Reshaping a minibinder against a bacterial acylphosphatase

The surface this binder covers on bacterial acylphosphatase consists of one face of a helix, the glycine-rich loop leading into it, and a neighbouring stretch near the end of the chain. It offers aromatic rings, several positive charges and exposed backbone. The binder is a helical protein of 90 residues. Every structure and binding outcome here comes from computation, not experiment.

Target sequence: MTRRARVAADHRPEAVPNSTDEKNLSVPVRAYRVTGRVQGVGFRWFTSRAAKELGVSGTVYNHSDGSVRVHARGALALLDQLETIIARGPVAGKVEAVERVEPSQTVKADGFRIQRTP

Starting binder: SEEERKRLEEIYEFFETTVELLEDEVKAKGETEEQRELMKKAKDLLKKIKKVKDPKEKLKLLKELGRVAKKIGKSIGDDDFSNFINAELN

The two are predicted to dock like this:
């Protein structure tokens, strides 16, 4: 099940049909495009440490466009906390923007991992 | 001093989590015998550091742990890891 993300503001409507019944209880997934001075500054390890401490599953990787990409799966409150931590970033870096984007991969509930740059 | 003791405890806690992360990444990529030996050394250092009360000795061991962790990070081809460690130790 792929969650859709919209970029414009921090508000992101959930694309789940849920008018009269609860057909599926799914764990929320968010994807982020993090821009700024974010590669080569320990960002992926910083993010992985935060996710591990929160119990959030997902992945982080450097993208060829210079951004860091994050896919995170967990309770919305934990994803909110992770987003706040990502927005601060590691001491050596400088986050200029955290943009919610469409998830581009399935996120398993098997911990948080650093992916190689594709 | 109390400020020094608190900072050393912060660095210790950083390594507790970070060594776990590093082990997860090493195992995901297929742990070599050399990496297993380095990981054991890192874990043994963590255990030793937890017991040490003298701030100068604790700092010495934390710096050694940083060197071991960086060697493991290099072995998985991740130069970004060294920058992550250096930011915390500096």
């Amino acid at each position: 099940m792929t969650r859709r993300a919209r970029v414009a503001a921090d508000h992101r409507p959930e694309a789940v049909p849920n008018s009269t019944d609860e057909k599926n209880l799914s764990v929320p997934v968010r994807a982020y495009r993090v821009t700024g001075r974010v590669q080569g500054v320990g960002f992926r390890w910083f993010t992985s440490r935060a996710a591990k401490e929160l119990g959030v599953s997902g992945t982080v990787y450097n993208h060829s466009d210079g951004s860091v990409r994050v896919h995170a799966r967990g309770a919305l409150a934990l994803l909110d906390q992770l987003e706040t931590i990502i927005a601060r970033g590691p001491v050596a870096g400088k986050v200029e923007a955290v943009e919610r984007v469409e998830p581009s991969q399935t996120v398993k509930a098997d911990g948080f991992r650093i992916q190689r740059t594709p | 001093s109390e400020e020094e003791r608190k900072r050393l405890e912060e660095i210790y806690e950083f390594f507790e989590t970070t060594v776990e992360l590093l082990e997860d990444e090493v195992k995901a990529k297929g742990e070599t015998e050399e990496q297993r030996e380095l990981m054991k050394k890192a874990k043994d250092l963590l255990k030793k550091i937890k017991k040490v009360k003298d701030p100068k000795e604790k700092l010495k061991l934390l710096k050694e742990l940083g060197r071991v962790a960086k060697k493991i990070g290099k072995s998985i081809g991740d130069d970004d890891f060294s920058n992550f460690i250096n930011a915390e130790l500096n």

Each trial mutates the working design, meaning the best design so far.

1. Does I76Q disrupt the binder's association with the target? Yes, predicted association weakens. The binder's I76, in helix 3, rests against target W45, whereas glutamine finds no lasting partner. A polar amide is probably a poorer cover for that ring. Elsewhere, binder T17 loses its hydrogen bond to target E53.

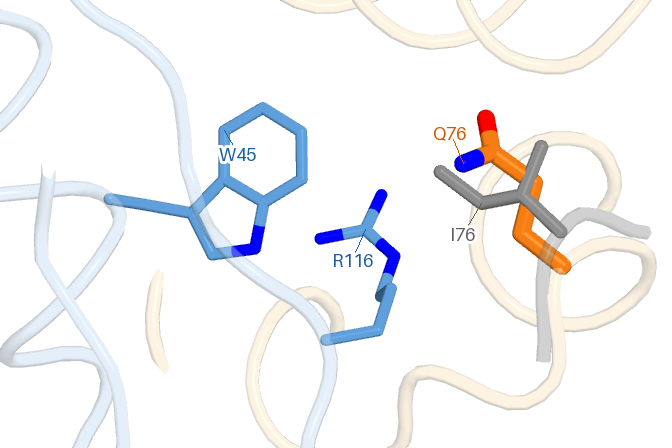
I76Q beside target W45 and R116, with the old side chain gray, the new one orange and target residues blue. Only one of the repeated predictions is pictured each time, with dashes for its possible hydrogen bonds; the text goes by what most predictions agree on, which may be fewer bonds.

2. Does E25P make the binder bind better? No, it is predicted to bind far worse. E25, in helix 1, lies against target W45 and I114 and hydrogen-bonds to the I114 backbone. The variant cannot be placed reliably. Proline cannot reproduce that bond and may also bend the helix.

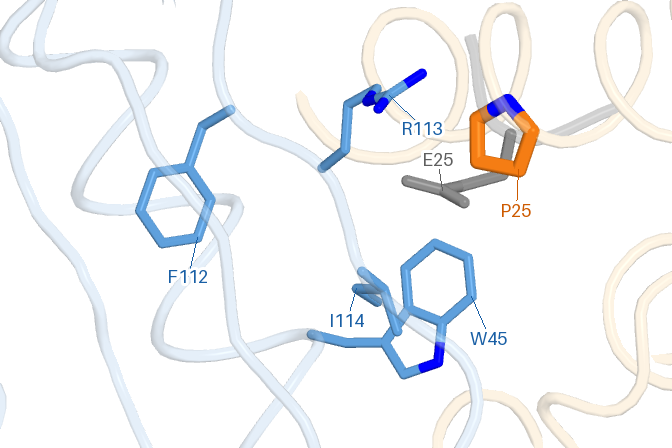
E25P overlaid on the earlier pose, near target W45 and I114.

3. What is the verdict on L21F? Strongly unfavourable, with much weaker modelled binding. From helix 1, L21 nestles among target W45, S48, R49 and K52. With phenylalanine, no convincing complex emerges, suggesting that a broad, rigid ring does not fit this space.

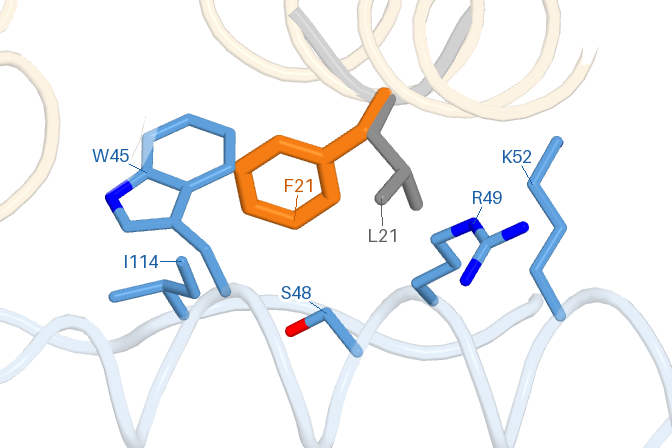
L21F overlaid on the earlier pose, among target W45, S48, R49 and K52.

4. Do L21Q and D80W together disrupt association? Yes, severely in the prediction, which leaves the binder's placement uncertain. Glutamine puts a polar group in leucine's niche. Tryptophan replaces a binder loop aspartate that hydrogen-bonds to the backbone of target V41 and G42 and forms a salt bridge with target R44. Either mutation could be responsible.

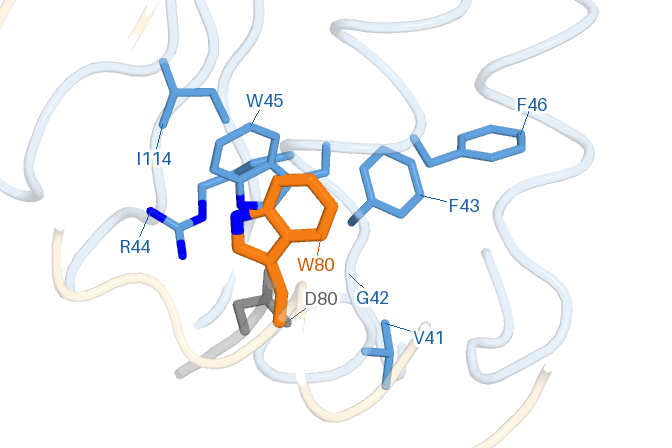
D80W overlaid on the earlier pose, near target V41, G42, R44 and W45.

5. Do N83A and F84Y improve binding? Yes, predicted binding rises, and both enter the working design. In helix 4, position 83 trades a hydrogen bond to the target's G40 backbone for nonpolar contact with its V41. Tyrosine keeps phenylalanine's contacts with target W45 and F46, but no longer leans on R49. Because the mutations arrive together, neither can take the credit.

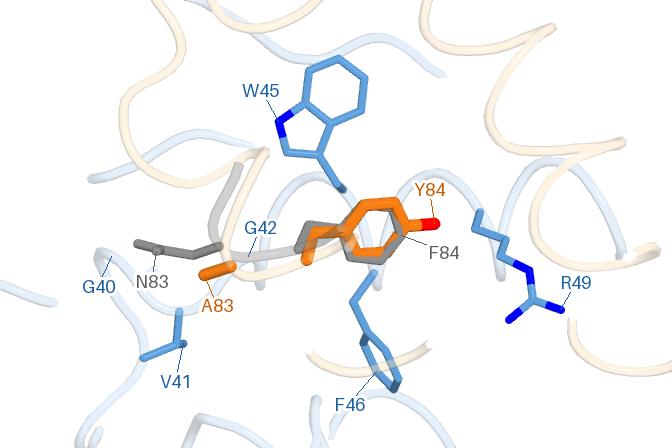
N83A and F84Y with target G40, V41, W45, F46 and R49.

6. How does F14M fare? It is neutral, with computed binding about the same. Both side chains reach from helix 1 to lie against target R49, so that contact seems not to require a ring. The working design keeps F14.

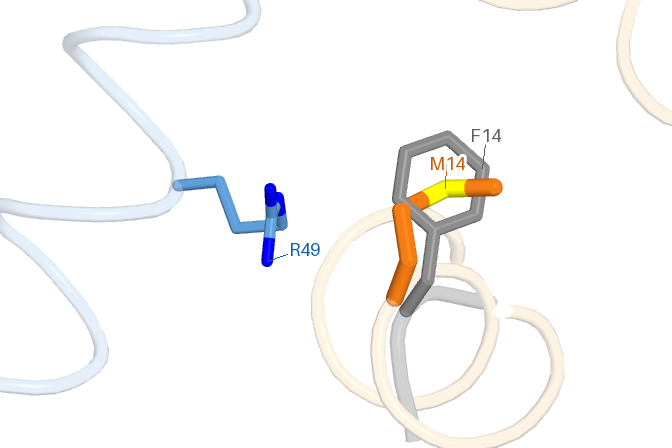
F14M beside target R49.

7. Does L22V disrupt association? Yes, the modelled association is weaker. Leucine and valine both touch target W45 from helix 1, so the contacts alone do not explain the loss. The shorter valine may fit less snugly, and its branching next to the backbone generally suits helices less well.

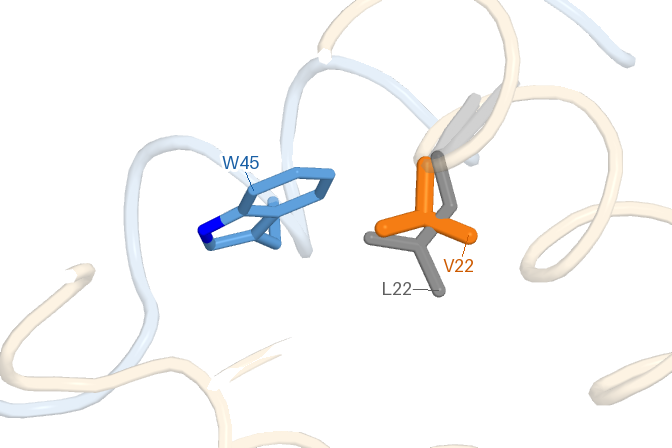
L22V beside target W45.

8. Does D80V give a better binder? No, expected binding falls sharply, and no dependable arrangement is found. The binder's D80 sits against target G40 and G42, bonds to the G42 backbone and pairs with target R44. Valine can make neither polar interaction, which suggests that this site needs more than a residue of similar size.

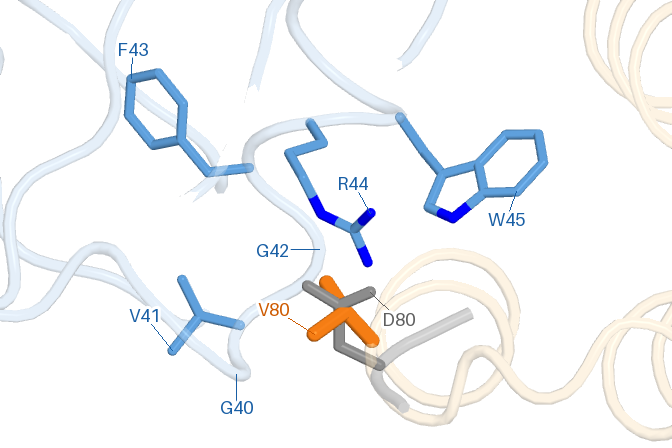
D80V overlaid on the earlier pose, near target G40, G42 and R44.

9. What is the verdict on E25R? Unfavourable, with weaker predicted binding. In the current working design, E25 rests on target W45. Arginine keeps that contact and reaches target I114, but it also brings a positive charge close to target R116. Repulsion plausibly outweighs the extra packing.

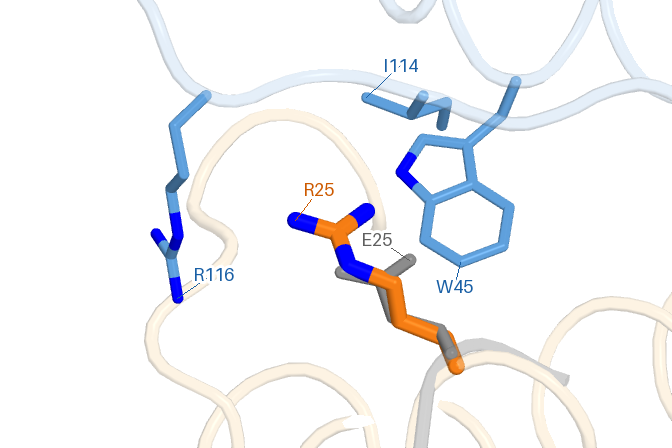
E25R with target W45, I114 and R116.

10. Does F81L disrupt association? No, predicted association improves, and L81 is carried forward. Both residues meet target W45 from helix 4, but the surroundings shift. Binder D80 gains a hydrogen bond to the target's R44 backbone and contact with W45, while binder E25 reaches target I114. Meanwhile, binder T17, D24 and I76 lose their links to target E53, K52 and W45, respectively. The smaller leucine may let the binder's loop settle closer.

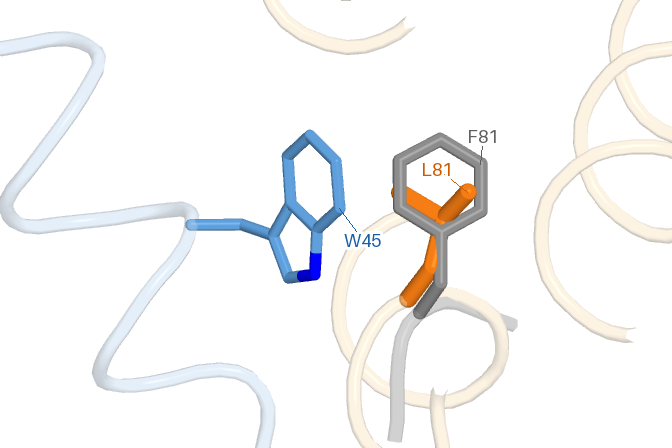
F81L beside target W45.

11. Does D78L strengthen binding? No, computed binding is far worse. D78, in the binder's loop, both touches and hydrogen-bonds to target W45. Leucine contacts target G40, V41 and W45, but with the binder sitting differently. The lost hydrogen bond may help set the orientation, something nonpolar contact does less precisely.

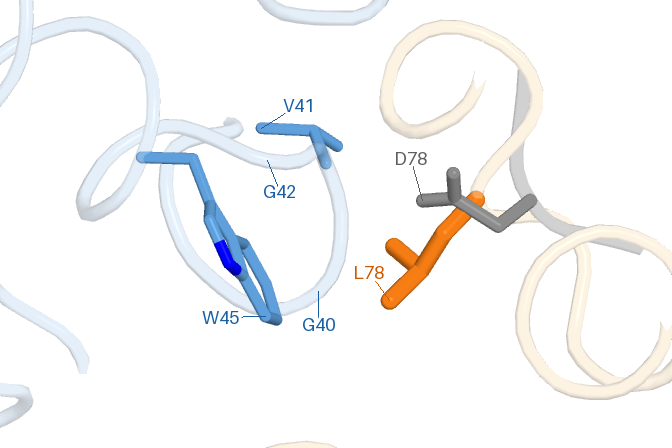
D78L near target G40, V41 and W45, with the old binder overlaid on the new pose.

12. What should we make of E13R? It is neutral, leaving predicted binding essentially unchanged. This helix 1 position only grazes target R49 with either residue, probably too distantly for the charge reversal to matter. E13 stays.

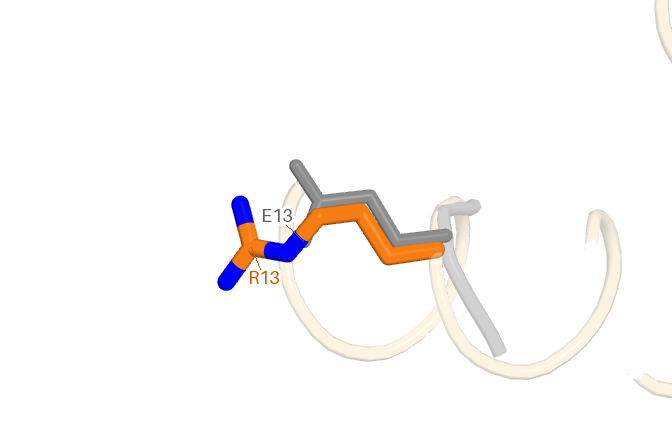
E13R, with no target residue near enough to draw.

13. Do E13D and E25R together disrupt association? Yes, modelled association is far weaker, with no trustworthy placement. Beforehand, binder E13 merely brushes target R49, while binder E25 meets target W45 and I114 and bonds to the latter's backbone. E25R is unfavourable alone in trial 9, and aspartate suits helices less than glutamate, so both may contribute, although E13D is not tested separately.

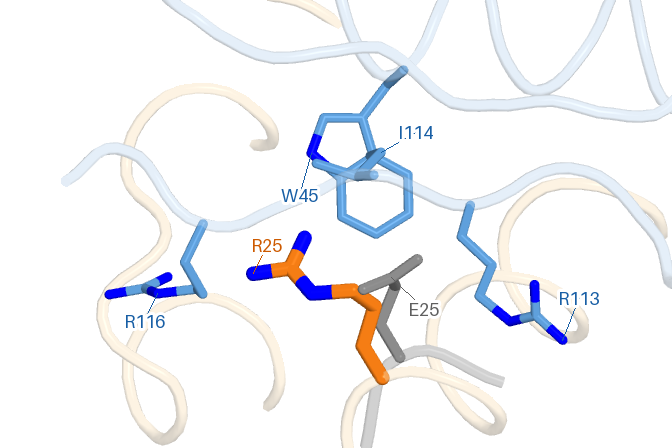
E25R with target W45, R113, I114 and R116.

14. Does F14H make the binder bind better? Yes, predicted binding goes up, and H14 joins the working design. Histidine lies against target R49 as phenylalanine does, and adds a hydrogen bond to it. A ring that also accepts a bond plausibly suits arginine better. Along helix 1, T17 regains its bond to target E53 and T18 meets target W45, while E25 draws away from target W45 and I114.

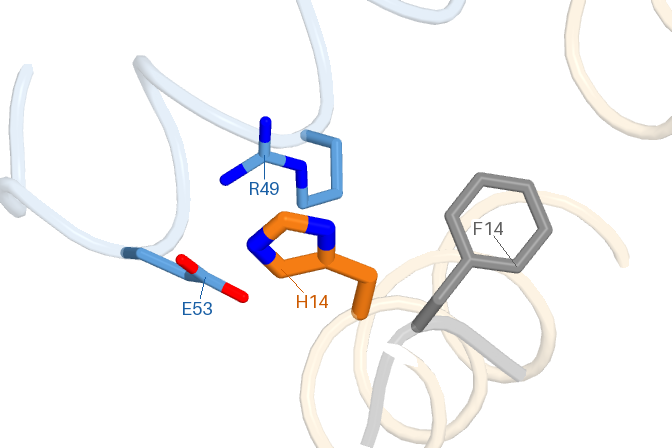
F14H with target R49 and E53.

15. What is the verdict on E25N? Unfavourable, as expected binding weakens. Binder E25 now only skims target W45, R113 and I114, and asparagine skims just W45. Binder D24 even recovers a salt bridge to target K52, so the contacts offer little explanation. Losing negative charge near the target's arginines is one possibility.

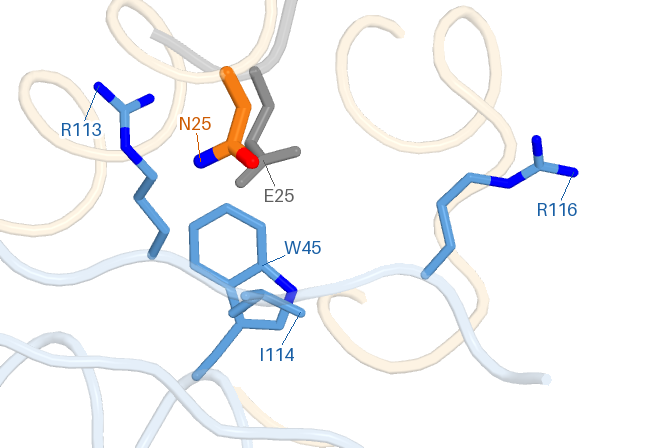
E25N with target W45, R113, I114 and R116.

16. Does A87G disrupt association? No, computed association strengthens, and G87 is kept. Alanine and glycine both make only glancing contact with target V91 from helix 4. Removing the methyl group might permit a small adjustment, but the contacts at this position do not account for the gain.

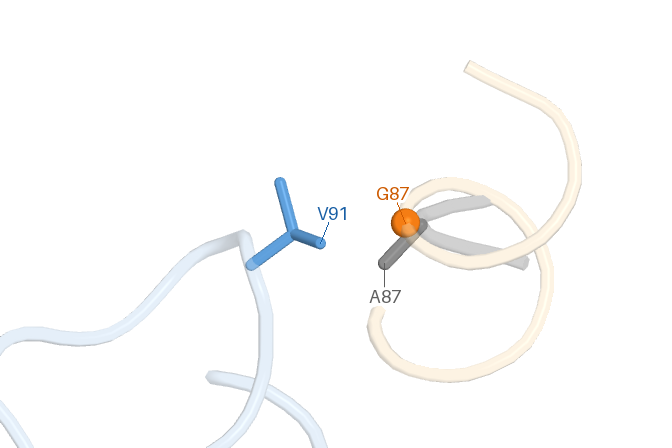
A87G beside target V91.

17. Does E25M improve binding? No, it is predicted to bind far worse. In the working design, E25 now forms a salt bridge with target R116. Methionine lies against target W45 instead, and the binder adopts a different pose. The charge pair may help hold helix 1 in position.

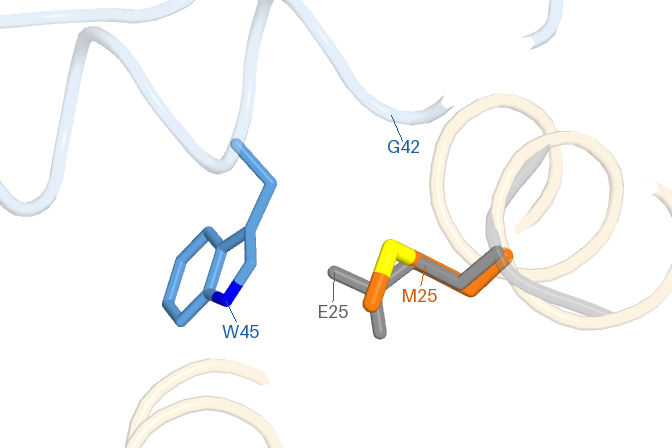
E25M near target G42 and W45, with the old binder overlaid on the new pose.

The best design overall is the one from trial 16, carrying F14H, F81L, N83A, F84Y and A87G. Its predicted binding is far better than that of the starting binder, and its interface is modelled with confidence.

Final binder: SEEERKRLEEIYEHFETTVELLEDEVKAKGETEEQRELMKKAKDLLKKIKKVKDPKEKLKLLKELGRVAKKIGKSIGDDDLSAYINGELN

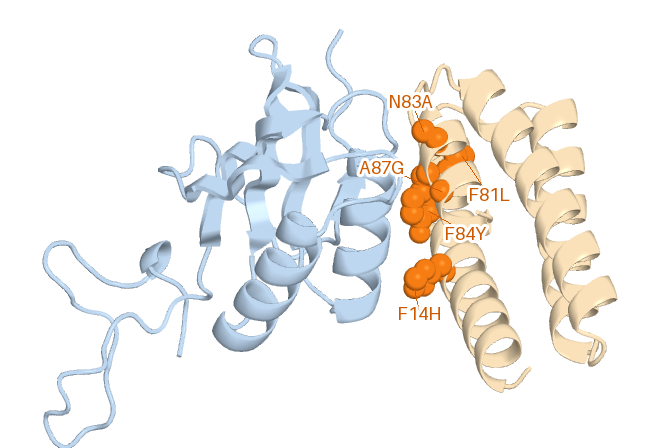
The final complex, with the target pale blue, the binder pale orange and side chains that differ from the start as orange spheres.

So what does this target want from a binder? The predictions favour close packing around target W45, supplied by binder T18, L22, L81 and Y84, with leucine preferred to valine at 22 and to phenylalanine at 81. Binder L21 fits among target S48, R49 and K52, and histidine at 14 offers target R49 both surface and a hydrogen bond. Binder A83 and Y84 are supported as a pair, and G87 is favoured for reasons that remain unclear.

The predictions also favour acidic residues facing the target's arginines and exposed backbone. Binder D80 pairs with target R44 and bonds to the backbone from G42 to W45, where the target's helix begins. Binder D78 engages target W45 and R116, and binder E25, also paired with R116, outperforms every replacement tried. The changes they disfavour are hydrophobic substitutes for those two aspartates, a bulky ring at 21, glutamine at 76, and proline, arginine or a neutral side chain at 25.